# Substitutions in a minibinder against the toxin Doc

The target was the toxin Doc from Clostridiaceae.

Target sequence: MKYISLEYIIKLHDKMIGITGGSKGIRDIELLKSSIENSRATFGGEDLYPTAESKCANICFNIIKNHAFVDCNKRTGIYVMLMLLEYNNIKLTRCAILA

Starting binder sequence: MSAAEEFLSKLMSFAAENMTPEQAERLKELGESRMEEERERFLKSKLGDDFPEFESDEEREEFLEMLRFVVYLRAAVEVAGEESIEPFAELFAQ

Co-folded model of the target and the binder:
Amino acid sequence: MKYISLEYIIKLHDKMIGITGGSKGIRDIELLKSSIENSRATFGGEDLYPTAESKCANICFNIIKNHAFVDCNKRTGIYVMLMLLEYNNIKLTRCAILA
Amino acid sequence: MSAAEEFLSKLMSFAAENMTPEQAERLKELGESRMEEERERFLKSKLGDDFPEFESDEEREEFLEMLRFVVYLRAAVEVAGEESIEPFAELFAQ
């Protein structure tokens, strides 16, 4: 699965705050990094999240659960998920509309 | 209600308002079939029983509901076609 950069995820969050309002900022950058990296976790050499769907679901779940941003964690989680699905040729959304 | 339950509820409400009964039925059938495949892949391990890293059964089920949402969202786009995907994206913006 192709991933988008941490910097791009942060830019996406900033754009969403600019559109919807709310407080900018990352509450915990290391927790944000781990929220994304957990989707690559393996056990005994096997992916814990073997499909693009399960990886994207994990990232969204982690961003929301871990509350890595000050605000808009639910919205950021879902838009990162949608962007990743689109980037991997899963035609779901026009997330570019928000850009 | 978990975020996943909220997302899935919004998706199914959108489908009920914007799809034909035949399309909505196909969405449910396709979503359930693909979710069963994903659940099998996720829960299987070649190396043992202690596969998931969730703190509780409840947390694991919340993750699986998020996976169900992703699977159903893909199914909805497939059933409705590309010209309908913009409304789906807007449903999840607060």
């Amino acid at each position: 699965m192709k991933y988008i950069s941490l910097e791009y995820i942060i830019k996406l969050h900033d754009k969403m705050i600019g559109i919807t309002g709310g407080s900018k900022g990352i509450r915990d950058i290391e927790l944000l990094k781990s929220s994304i990296e957990n989707s690559r976790a393996t056990f005994g050499g096997e992916d814990l999240y073997p499909t693009a769907e399960s990886k994207c679901a994990n990232i969204c779940f982690n961003i929301i659960k871990n509350h890595a941003f000050v605000d808009c964690n639910k919205r950021t989680g879902i838009y990162v998920m949608l962007m990743l699905l689109e980037y991997n040729n899963i035609k779901l959304t026009r997330c570019a509309i928000l850009a | 209600m978990s975020a996943a339950e909220e997302f899935l509820s919004k998706l199914m409400s959108f489908a009920a308002e914007n799809m034909t009964p035949e399309q909505a039925e196909r969405l449910k059938e396709l979503g359930e079939s693909r979710m069963e495949e994903e659940r099998e892949r996720f829960l299987k391990s070649k190396l043992g029983d202690d596969f998931p890293e969730f703190e509780s059964d409840e947390e694991r089920e919340e993750f699986l509901e998020m996976l169900r949402f992703v699977v159903y969202l893909r199914a909805a786009v497939e059933v409705a076609g590309e010209e309908s995907i913009e409304p789906f994206a807007e449903l999840f913006a607060q």

All structures and outcomes described here were computed, and none was measured.

## Tyrosine in place of Glu62

The first design put tyrosine in place of Glu62, a residue of binder helix 3 that only grazed target Phe61. It was predicted to bind far more weakly than the starting design and was discarded. The tyrosine lay against Phe61, but binder Ala3 and Phe7 lost target Ile64, and binder Phe69 lost target Ile78. Accommodating the ring may have disturbed more valuable packing.

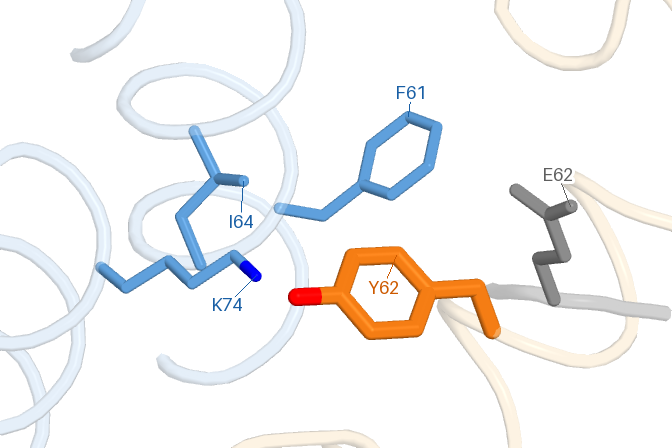
Tyrosine (orange) in place of Glu62 (gray), with target Phe61, Ile64 and Lys74 (blue). Only one of the repeated predictions is pictured each time, with dashes for its possible hydrogen bonds; a bond that most other predictions lack is treated as absent in the text.

## Valine in place of Met66, aspartate in place of Ile85

Binder Met66, in helix 3, rested on target Ala57 and Cys60, while Ile85, in helix 4, met target Arg94. With valine and aspartate at these positions, the design ranked far worse and was dropped. Valine kept both partners, but aspartate found no lasting contact, the binder shifted, and helix 1 lost contacts with target Ile64 and Lys74. Either substitution could have been responsible.

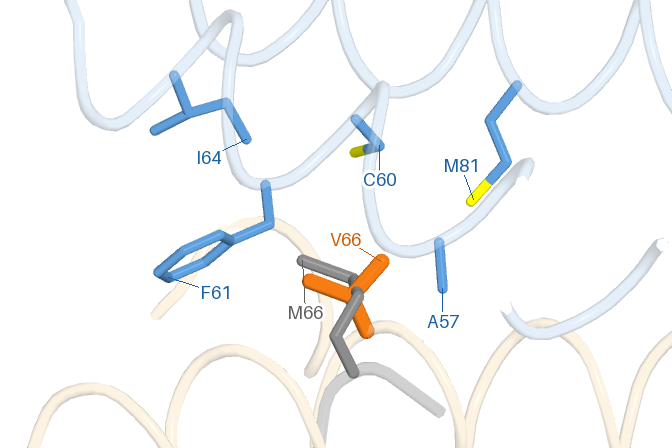
Valine in place of Met66, with target Ala57, Cys60, Phe61, Ile64 and Met81.

## Tyrosine in place of Glu6, isoleucine in place of Phe92

In binder helix 1, Glu6 formed a salt bridge with target Lys74, and in helix 4, Phe92 touched target Ile78. Introducing tyrosine and isoleucine, respectively, left predicted affinity about the same, and neither was kept. Each new side chain packed against its predecessor's partner, suggesting that neither the charge at position 6 nor the ring at 92 was essential.

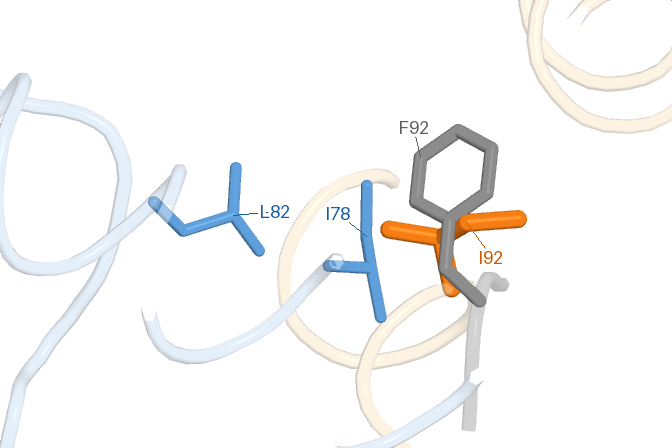
Isoleucine in place of Phe92, with target Ile78 and Leu82.

## Valine in place of Leu73

Leu73, in binder helix 3, sat against target Leu92. A design with valine there ranked level with the start, which remained the best design so far. The shorter side chain only brushed target Leu82, Leu85 and Leu92, so close packing here seemed to contribute little.

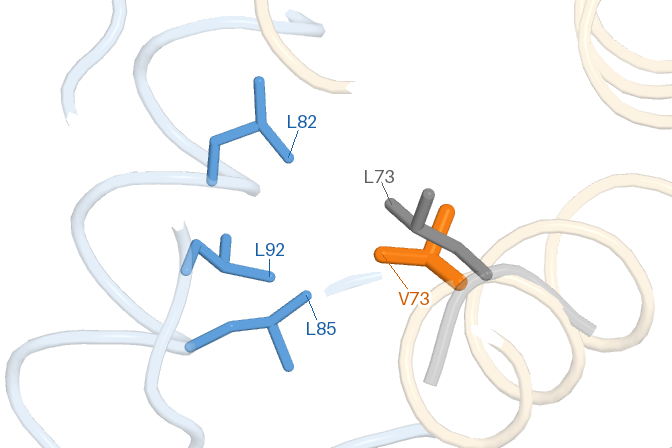
Valine in place of Leu73, with target Leu82, Leu85 and Leu92.

## Tryptophan in place of Glu53, glutamine in place of Glu86

The binder's loop residue Glu53 lay on target Leu48. Its Glu86, in helix 4, touched target Arg94 and Ile97 and formed a salt bridge with the arginine. Together, tryptophan and glutamine were expected to leave affinity essentially unchanged, and they were not adopted. Tryptophan stayed on Leu48, whereas glutamine merely skimmed target Thr93 and Arg94. The salt bridge appeared dispensable, unless the tryptophan offset its loss.

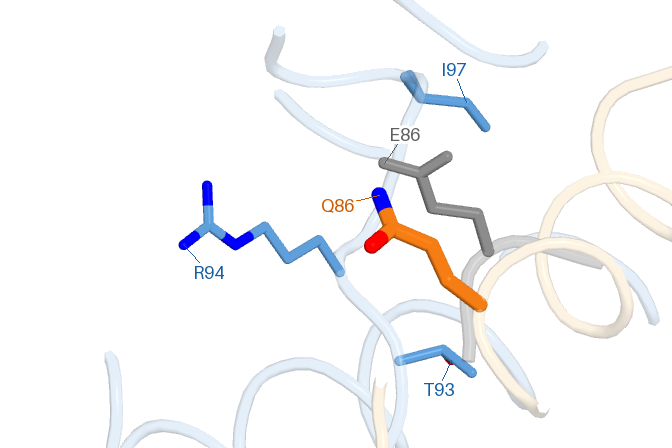
Glutamine in place of Glu86, with target Thr93, Arg94 and Ile97.

## Methionine in place of Glu38

Glu38, in binder helix 2, packed against and hydrogen-bonded to target Thr51, close to the like charge of target Glu53. Methionine in its place was far inferior by the score and was rejected. It contacted both target residues but made no hydrogen bond, a loss that probably outweighed any relief from charge repulsion.

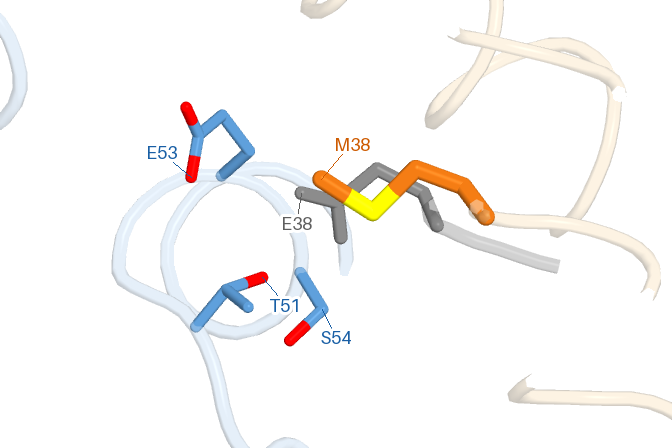
Methionine in place of Glu38, with target Thr51, Glu53 and Ser54.

## Glutamate in place of Ile85, isoleucine in place of Phe92

Both substitutions fell in binder helix 4, where Ile85 met target Arg94 and Phe92 met target Ile78. The design ranked worse than the start and was set aside. Neither new residue held a stable contact, and target Phe61 exchanged binder Glu59 for Glu62. Because isoleucine at 92 had been tolerated earlier, the acid at 85 was the likelier cause, although it was not tested alone.

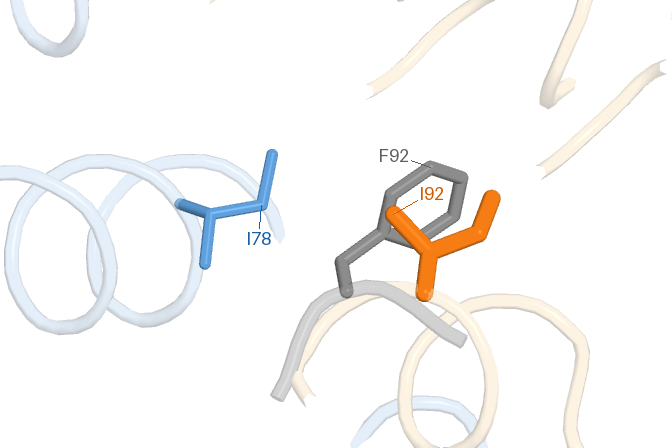
Isoleucine in place of Phe92, with target Ile78.

## Valine in place of Leu73, tyrosine in place of Arg74

In binder helix 3, Leu73 touched target Leu92, while Arg74 lay along target Ile90 and formed a salt bridge with target Glu53. With valine and tyrosine, much weaker binding was predicted, and the pair was discarded. The binder could not be placed reliably, leaving its contacts unknown. Valine alone had been neutral, which implicated the tyrosine, perhaps because it could not replace the arginine's charge pairing.

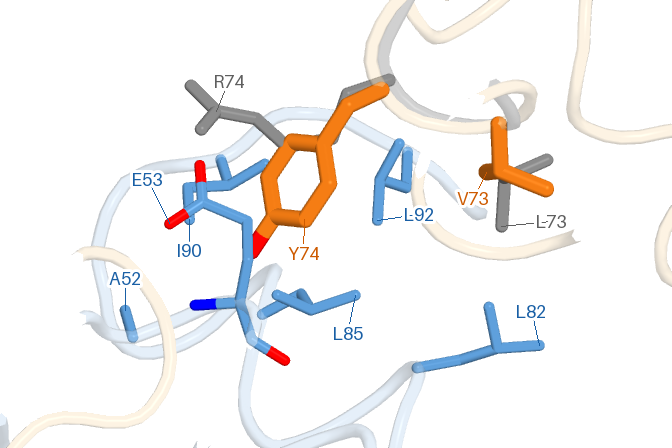
Tyrosine in place of Arg74 and valine in place of Leu73, overlaid on the earlier pose, with target Glu53, Leu85, Ile90 and Leu92.

## Valine in place of Ala3, glutamate in place of Gln94

Ala3, in binder helix 1, nestled against target Ile64 and Lys74, and the terminal Gln94 made a backbone hydrogen bond with target Arg75. The two substitutions were expected to reduce affinity and were not retained. Valine kept alanine's partners, but binder Phe7 lost Ile64, and glutamate scarcely reached Arg75. Crowding in helix 1, the lost hydrogen bond, or both may have been responsible.

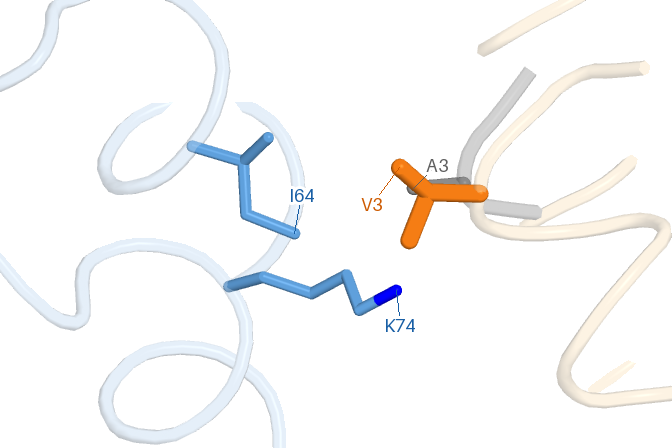
Valine in place of Ala3, with target Ile64 and Lys74.

## Histidine in place of Leu67, tyrosine in place of Val70

From binder helix 3, Leu67 contacted target Glu53, Ser54 and Ala57, and Val70 contacted target Glu53, Ala57, Met81 and Leu85. Carrying histidine and tyrosine, the design ranked far worse, so the start again stood. No dependable arrangement of the complex emerged. This closely fitted surface plausibly had no room for polar rings, although their separate effects were unresolved.

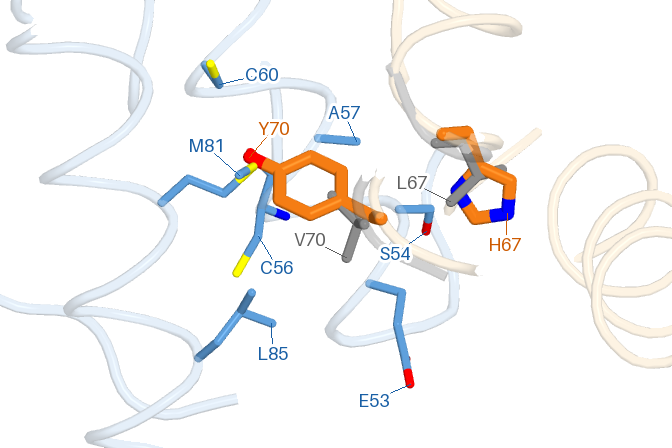
Tyrosine in place of Val70 and histidine in place of Leu67, overlaid on the earlier pose, with target Glu53, Ser54, Ala57, Met81 and Leu85.

## Tyrosine in place of Phe63, leucine in place of Ala89

Phe63, in binder helix 3, lay among target Tyr49, Ala57, Asn58 and Phe61, whereas Ala89, in helix 4, hardly reached target Tyr79, Thr93 and Arg94. With tyrosine and leucine, the binder was predicted to bind more tightly and became the best design so far. Tyrosine preserved the ring's packing and added a hydrogen bond to the backbone of target Ser54, while leucine reached target Leu82. The gain could have come from the polar contact, the added hydrophobic burial, or both.

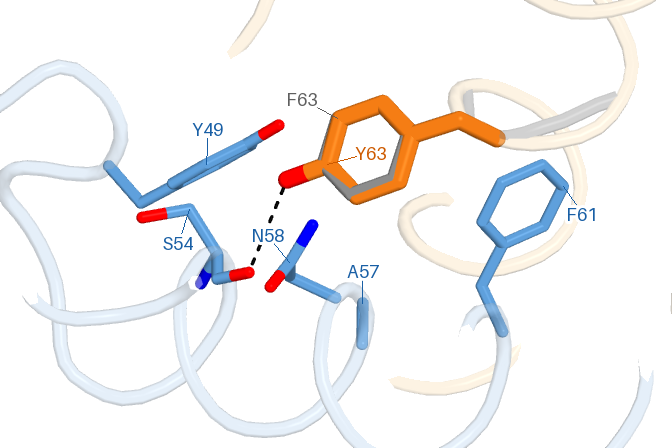
Tyrosine in place of Phe63, with target Tyr49, Ser54, Ala57, Asn58 and Phe61.

## Leucine in place of Ala3

On this new background, leucine was tried in place of binder Ala3, which touched target Ile64 and Lys74. The result was inferior by the score, and alanine stayed. Leucine retained only Lys74. Despite a new contact between binder Val71 and target Glu53, binder Glu6 lost its salt bridge, and Phe7 and Phe69 lost target Ile64 and Ile78, respectively. As with valine, extra bulk seemed to pry helix 1 away.

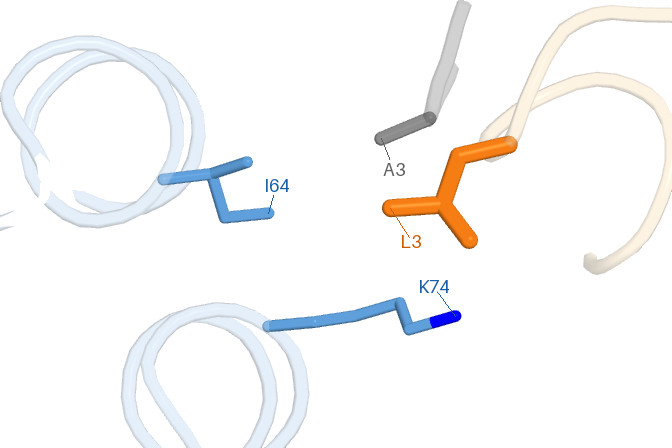
Leucine in place of Ala3, with target Ile64 and Lys74.

## Leucine in place of Ala93

Ala93, at the end of binder helix 4, touched target Ile97. Leucine here was expected to enhance affinity and was carried forward. It kept Ile97 and reached target Tyr79, probably burying more nonpolar surface. Elsewhere, binder Arg41 met target Pro50, while binder Glu82 packed against target Arg94 and binder Glu86 hydrogen-bonded to that arginine's backbone.

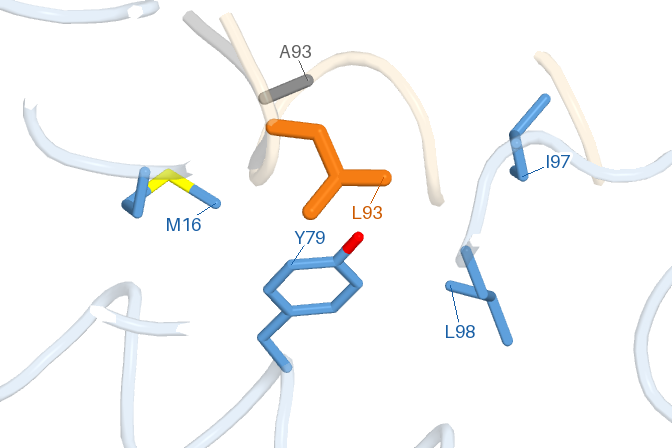
Leucine in place of Ala93, with target Met16, Tyr79, Ile97 and Leu98.

## Alanine in place of Leu47, leucine in place of Phe92

The binder's loop residue Leu47 rested on target Phe43, and its Phe92 on target Ile78. The design with alanine and leucine was superior by the score, and both were kept. Alanine made no persistent contact, while leucine stayed on Ile78. Binder Leu93 also reached Ile78 and Arg74 reached target Leu92, although Ala3 lost target Lys74 and Phe69 lost target Met81. A smaller residue at 92 may have let helix 4 settle, but designs with isoleucine there had brought no gain, and neither substitution was isolated.

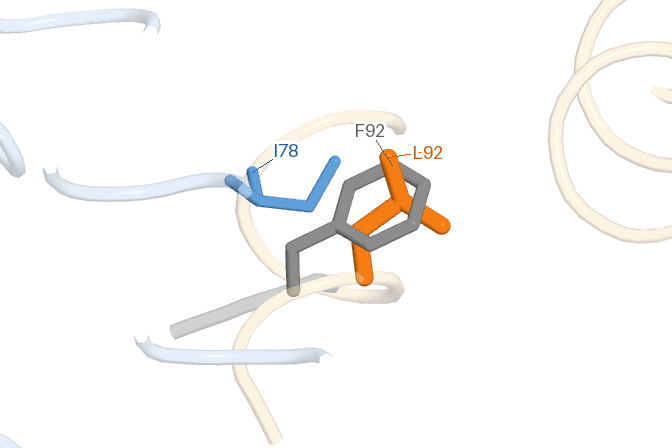
Leucine in place of Phe92, with target Ile78.

## Glutamine in place of Glu38

Glutamine was next put in place of binder Glu38, the hydrogen-bond partner of target Thr51 near target Glu53. It ranked about equal to the best design so far and was not adopted. The amide kept the bond and the packing against Thr51. Taken with the methionine result, this suggested that hydrogen bonding mattered here more than charge.

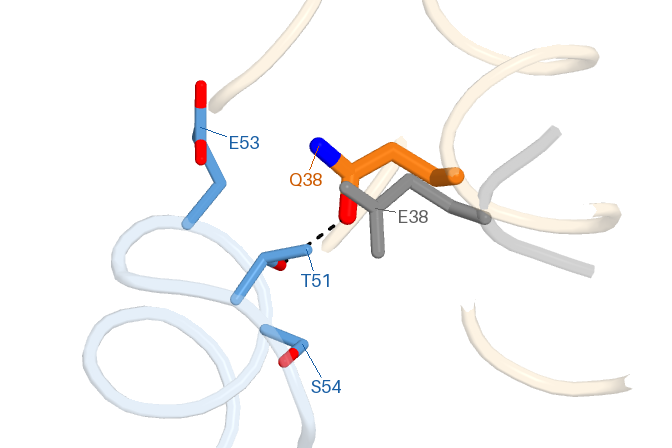
Glutamine in place of Glu38, with target Thr51, Glu53 and Ser54.

## Leucine in place of Phe42, alanine in place of Val77

Phe42, in binder helix 2, now only grazed target Leu48 and Tyr49, while Val77, in helix 3, touched target Leu92. Predicted affinity hardly moved with leucine and alanine, so neither was retained. Leucine packed against Tyr49 and alanine still met Leu92, although binder Phe51 and Phe54 lost target Phe43 and Phe61, respectively. Both positions appeared to tolerate smaller side chains.

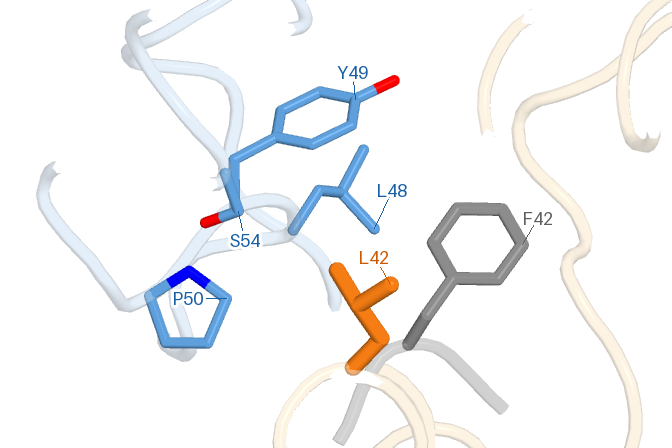
Leucine in place of Phe42, with target Leu48, Tyr49, Pro50 and Ser54.

## The resulting design and the preferences of Doc

The best design overall carried alanine in place of Leu47, tyrosine in place of Phe63, and leucine in place of Ala89, Phe92 and Ala93. It was predicted to bind far more tightly than the start, with a confidently modelled interface.

Final binder sequence: MSAAEEFLSKLMSFAAENMTPEQAERLKELGESRMEEERERFLKSKAGDDFPEFESDEEREEYLEMLRFVVYLRAAVEVAGEESIEPFLELLLQ

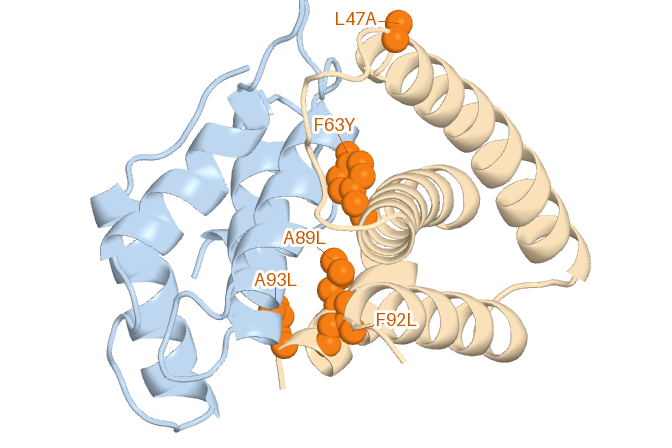
The final complex, with the target pale blue, the binder pale orange and the side chains that differ from the start as orange spheres.

The predictions favored an interface centered on binder helix 3. There, Tyr63 combined aromatic packing with a hydrogen bond to the backbone of target Ser54, nonpolar Met66, Leu67 and Val70 surrounded target Ala57, and positively charged Arg74 paired with target Glu53. In helix 4, they favored leucines at 89, 92 and 93, against the hydrophobic patch of target Ile78, Tyr79 and Leu82, though only position 93 was tested alone. They also favored a hydrogen-bonding side chain at binder position 38 for target Thr51, and a small residue at 3, which appeared to let Phe7 reach target Ile64.

The computed outcomes argued against bulk at binder position 3, methionine at 38 and tyrosine at 62. On the less certain evidence of paired substitutions, they also disfavored polar rings at 67 and 70, tyrosine at 74 and an acid at 85.